# Substitutions in a minibinder for a Flavobacteriaceae AIG2-like protein

The starting design is a 68-residue minibinder that rests two helices against a gamma-glutamylcyclotransferase AIG2-like domain-containing protein from Flavobacteriaceae.

Target sequence: MPTASNYLFVYGTLMQDFKNEMSQFLASHSQFIAHGYFTGKLYEVDGFPGAIPSDDEHEKVYGSVFKLHDINKVFEVLDAYEGIDKTSSEPDLYNRVLVDVSLDNKESLSCWVYIYNFPVDTLKRIPSGNYKSSI

Starting design: NLYYAGMIRRLSQELVSLRWALARYEEEGNVVLAAEAARQIVETKEEIRRAKRLRDIAAERERRRAAQ

This is the structural model for those sequences.
Amino acid sequence: MPTASNYLFVYGTLMQDFKNEMSQFLASHSQFIAHGYFTGKLYEVDGFPGAIPSDDEHEKVYGSVFKLHDINKVFEVLDAYEGIDKTSSEPDLYNRVLVDVSLDNKESLSCWVYIYNFPVDTLKRIPSGNYKSSI
Amino acid sequence: NLYYAGMIRRLSQELVSLRWALARYEEEGNVVLAAEAARQIVETKEEIRRAKRLRDIAAERERRRAAQ
Repeated sequence: MPTASNYLFVYGTLMQDFKNEMSQFLASHSQFIAHGYFTGKLYEVDGFPGAIPSDDEHEKVYGSVFKLHDINKVFEVLDAYEGIDKTSSEPDLYNRVLVDVSLDNKESLSCWVYIYNFPVDTLKRIPSGNYKSSI
Repeated sequence: NLYYAGMIRRLSQELVSLRWALARYEEEGNVVLAAEAARQIVETKEEIRRAKRLRDIAAERERRRAAQ
């Protein structure tokens, strides 16, 4: 099993936050591979999604897998974008972890994913596992 | 706490945008705008730290109430 991965799983949309800058950056440093899912639960946080892993195979979080180029450069930007601060001892909003993603072609890939790091017990569950912008 | 989570995320995204602006101004030799971007980066980092501290204080108060 690889100790690292060049793949990123995104369960939000690439186009919804800092669209011009982030979309251009990802387009120049990534290649779309496939749609897929990992075993997890999806929540509405506050206009953006948060997901956590699950041991229940019926619980799925759907998204897209990208192969990254210049992975250290890309994660320096993406970690900062997601509010991860390596110089601080305070808890970050997300942790980046490896999960097994099931692809639409039935293959499995180990992918990096941003997992929500705070309690979810008061958040609204999105049972479909598909994130859409809240109204 | 959700209020601070949203604020921290928005500020973090702004910080990324400012870092890209700084790099662009430095490449262009625009010393004035580069200095302004660098100053805004420092200010934004301070805002994030403050928001995280307030989030942790609020979380501690909630745990104490729940334990009573």

On binder helix 1, Leu2 touches target Leu123, while Arg9 forms a salt bridge with target Asp17 and lies against Phe48 and Leu93. Binder Gln13 and Val16 meet target Tyr81, and binder Trp20 covers target Glu21, Met22, Phe25 and Val77. On helix 2, Lys52 pairs with target Asp92, Arg55 hydrogen-bonds to the backbone of target Pro91, and Asp56 sits near target Glu90.

All structures and binding effects here are predictions, and experiments might show otherwise. Each step makes one substitution in the parent, the best design so far.

## Step 1: A23E

What does a negative charge do at position 23 of helix 1?

Result: A23E scores about level with the parent and is not kept. Neither alanine nor glutamate makes lasting contact with the target, which probably explains the indifference.

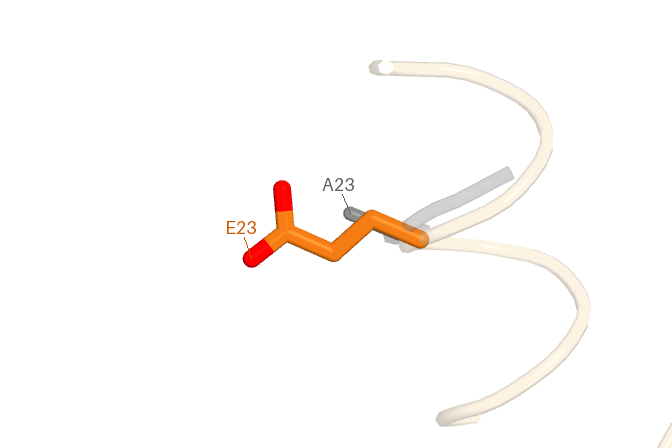
A23E, with the old side chain gray and the new one orange; target residues, blue in other close-ups, are too distant to appear. Throughout, dashed lines are the polar contacts of just the one model drawn; the discussion ignores those that don't recur across predictions.

## Step 2: Q13W

How does tryptophan fare in the middle of helix 1?

Result: Q13W is predicted to bind much more weakly and is dropped. Glutamine rests on target Tyr81, whereas the variant cannot be placed reliably. The large ring may not fit here.

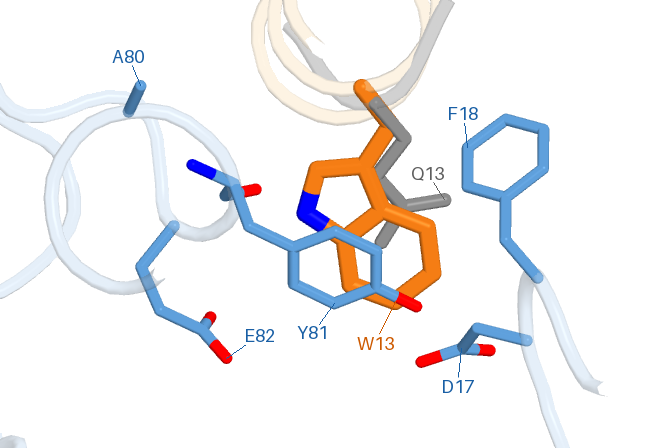
Q13W laid onto the parent's pose, near target Asp17, Phe18 and Tyr81.

## Step 3: A5M

What follows when Ala5 on helix 1 grows to methionine?

Result: A5M is computed to be neutral, so alanine stays. Alanine only grazes target Leu93, while methionine lies against both Leu93 and Phe118. The added hydrophobic contact brings no evident gain.

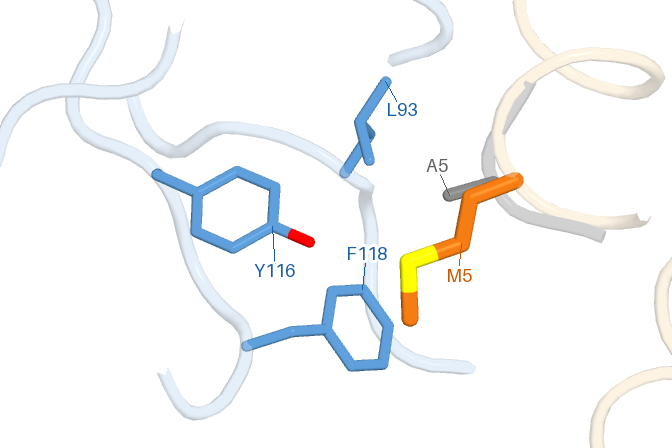
A5M beside target Leu93, Tyr116 and Phe118.

## Step 4: R55Q

How does neutral glutamine compare with Arg55 on helix 2?

Result: R55Q scores above the parent and replaces it. The hydrogen bond to the backbone of target Pro91 gives way to packing against Glu90, and binder Leu2 now reaches target Phe118. The shorter side chain may let the binder settle more comfortably against this loop.

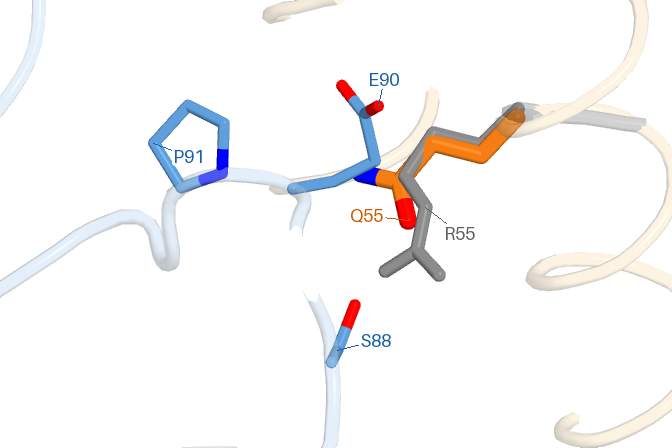
R55Q near target Ser88, Glu90 and Pro91, with the old binder laid onto the new pose.

## Step 5: A5W

What does tryptophan do at binder position 5?

Result: A5W is computed to be strongly unfavorable and is discarded. In this parent, alanine already sits against target Leu93 and Phe118. Tryptophan leaves the binder's placement uncertain, plausibly through crowding.

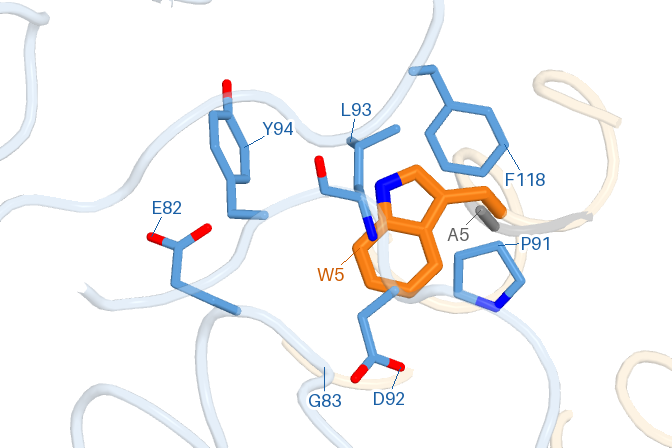
A5W overlaid on the parent's pose, among target Asp92, Leu93, Tyr94 and Phe118.

## Step 6: S12N

What if Ser12 on helix 1 becomes asparagine?

Result: S12N scores far below the parent, which stands. Serine lightly brushes target Ala80, Tyr81 and Gly83. Asparagine presses on Gly83, the binder shifts, and its Gln55 leaves target Glu90. There seems to be little spare room here.

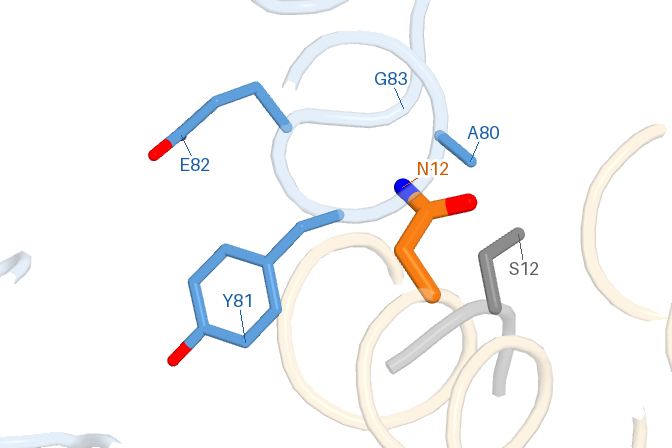
S12N facing target Ala80, Tyr81, Glu82 and Gly83.

## Step 7: A5M

How does methionine at position 5 behave in a parent carrying R55Q?

Result: This time A5M is predicted to bind far more weakly, and it is rejected. Alanine's fit against target Leu93 and Phe118 is replaced by an unreliable pose. Only R55Q separates this from the neutral outcome of step 3, so that change may have closed the space methionine used.

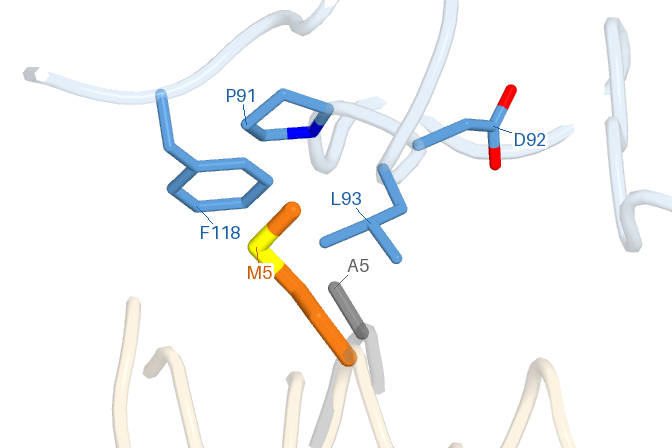
A5M superimposed on the parent's pose, near target Pro91, Leu93 and Phe118.

## Step 8: R9N

What comes of exchanging Arg9 on helix 1 for asparagine?

Result: R9N is computed to be unfavorable, and arginine stays. In this parent, arginine forms a salt bridge with target Glu82 and lies along Leu93 and Tyr94. Asparagine hydrogen-bonds to target Thr13 and Tyr81 in a different pose, apparently without making up for the lost charge and reach.

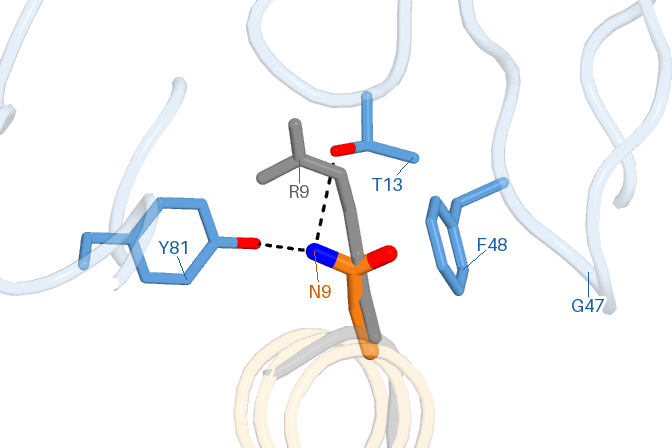
R9N near target Thr13, Phe48 and Tyr81, with the old binder laid onto the new pose.

## Step 9: W20F

How does a smaller aromatic ring serve at position 20 of helix 1?

Result: W20F is predicted to bind more tightly and is carried forward. Phenylalanine touches target Glu21, Met22, Phe25 and Val77, just as tryptophan does. It may fit this largely hydrophobic patch more neatly, but the contacts alone do not explain the gain.

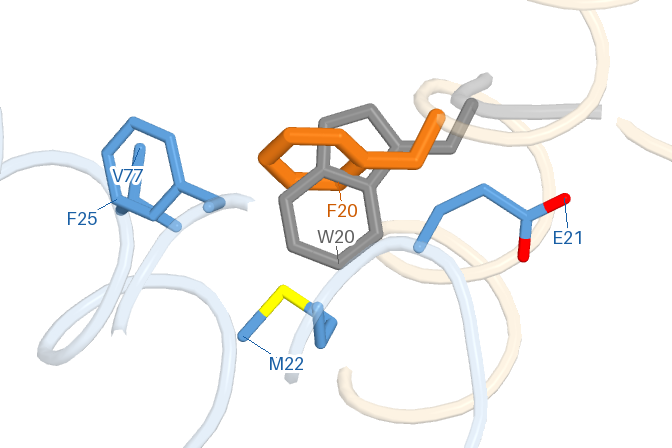
W20F against target Glu21, Met22, Phe25 and Val77.

## Step 10: R24M

What happens when methionine replaces Arg24 on helix 1?

Result: R24M scores much like the parent and is not adopted. The salt bridge to target Glu21 becomes simple packing against that residue, suggesting that the charge pair adds little.

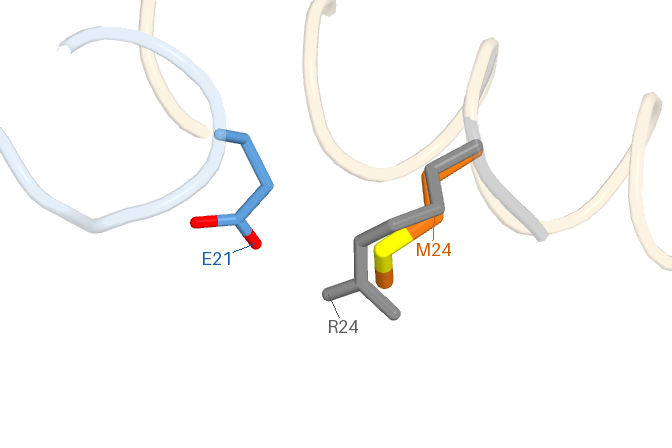
R24M next to target Glu21.

## Step 11: R24I

What about branched isoleucine at the same position?

Result: Predicted binding is essentially unchanged by R24I, and the parent remains. Isoleucine gives up the bridge to target Glu21 and holds no steady contact in its place, so that interaction appears dispensable.

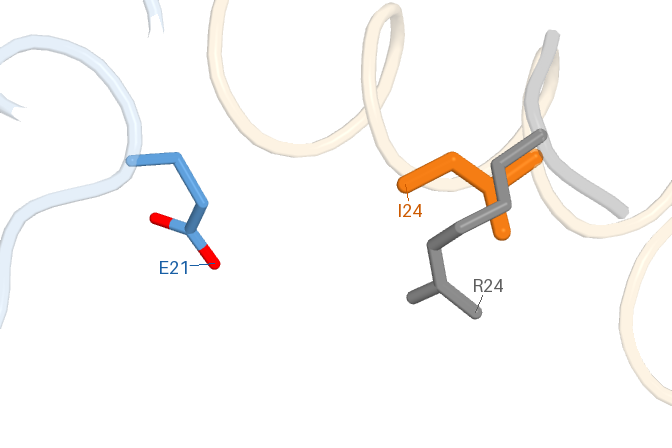
R24I shown with target Glu21.

## Step 12: D56R

What does reversing the charge at position 56 of helix 2 do?

Result: D56R scores far above the parent and takes its place. Aspartate puts a negative charge beside target Glu90, whereas arginine forms a salt bridge with it and leans on Pro91. Turning repulsion into attraction is the likely benefit.

The pose also shifts. Binder Ile8 meets target Leu93 and Phe118, and binder Gln13 hydrogen-bonds to target Tyr81. Meanwhile, binder Leu2 leaves target Phe118, and binder Arg9 leaves target Glu82 and Tyr94.

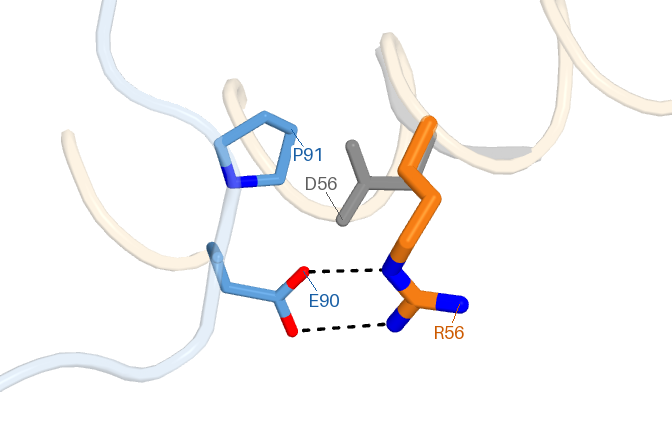
D56R by target Glu90 and Pro91, with the old binder laid onto the new pose.

## Step 13: L2M

How does methionine compare with Leu2 at the start of helix 1?

Result: L2M is computed to make little difference and is set aside. Leucine has no stable partner in this parent, while methionine reaches target Leu123. That contact seems peripheral.

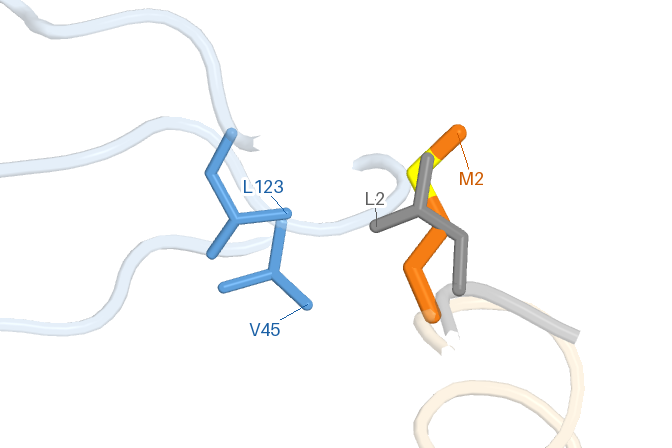
L2M near target Val45 and Leu123.

## Step 14: K52M

What if Lys52 on helix 2 becomes methionine?

Result: K52M is predicted to bind much more weakly, so lysine stays. Lysine pairs with target Asp92, hydrogen-bonds to the Gly83 backbone and lies against Glu90. Methionine yields no dependable pose, probably because it offers similar length without the charged tip.

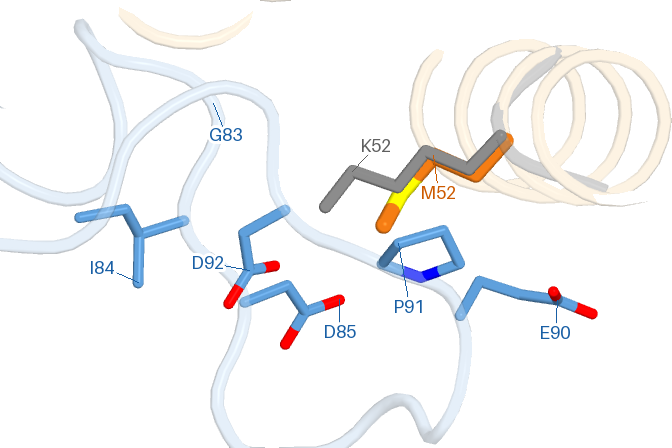
K52M laid onto the parent's pose, among target Gly83, Asp85, Glu90 and Asp92.

## Step 15: G6N

What does adding a polar side chain at Gly6 of helix 1 change?

Result: G6N scores on a par with the parent and is not retained. Glycine skims target Asp46 and Phe48, while asparagine rests on Asp46 and hydrogen-bonds to it. The bond may only repay the cost of displacing water.

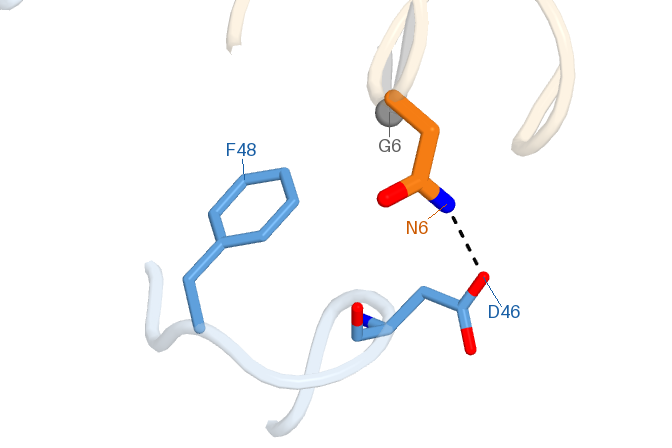
G6N beside target Asp46 and Phe48.

## Step 16: R9Y

How does tyrosine fare at binder position 9?

Result: R9Y scores below the parent and is dropped. Arginine here bridges to target Asp17 and lies against Phe48 and Leu93. Tyrosine keeps that packing and adds target Glu82 and Tyr94, but loses the bridge. The pose shifts: binder Arg10 pairs with target Asp46, while the binder loses its Ile8 packing and Gln13 hydrogen bond. As with asparagine, the missing charge may matter.

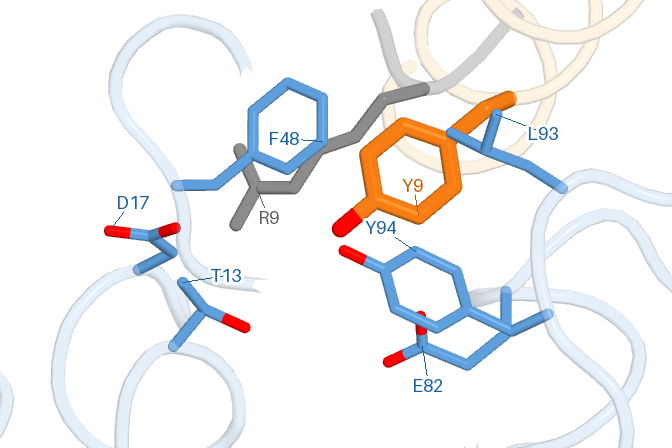
R9Y among target Asp17, Phe48, Glu82, Leu93 and Tyr94.

## The design with W20F, R55Q and D56R

The best design overall carries these three substitutions. It is predicted to bind far more tightly than the start, with a confidently modelled interface.

Final sequence: NLYYAGMIRRLSQELVSLRFALARYEEEGNVVLAAEAARQIVETKEEIRRAKRLQRIAAERERRRAAQ

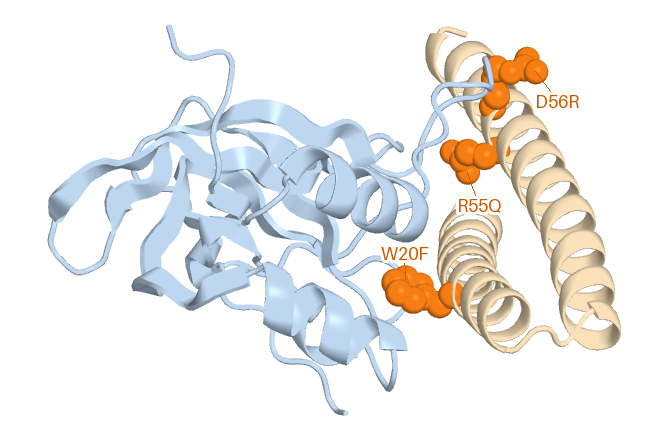
The final complex, with the target pale blue, the binder pale orange and the W20F, R55Q and D56R side chains as orange spheres.

## What this target wants from a binder

On binder helix 2, the predictions favor positive charges facing the target's acidic loop: Lys52 for target Asp92, and Arg56 for target Glu90. Placement matters, since neutral glutamine scores above arginine at neighboring position 55.

On helix 1, they favor phenylalanine over tryptophan at position 20, against target Met22, Phe25 and Val77, and arginine at position 9, where it combines packing with a salt bridge. Binder Gln13 and Val16 cover target Tyr81, while binder Ala5 and Ile8 meet target Phe118, although positions 8 and 16 are not varied here.

The predictions argue against enlarging binder Ala5 or Ser12, placing tryptophan at 13, removing the charge at 9 or 52, or leaving an acid at 56. The substitutions tried at 2, 6, 23 and 24 barely alter predicted binding, even when they add a contact.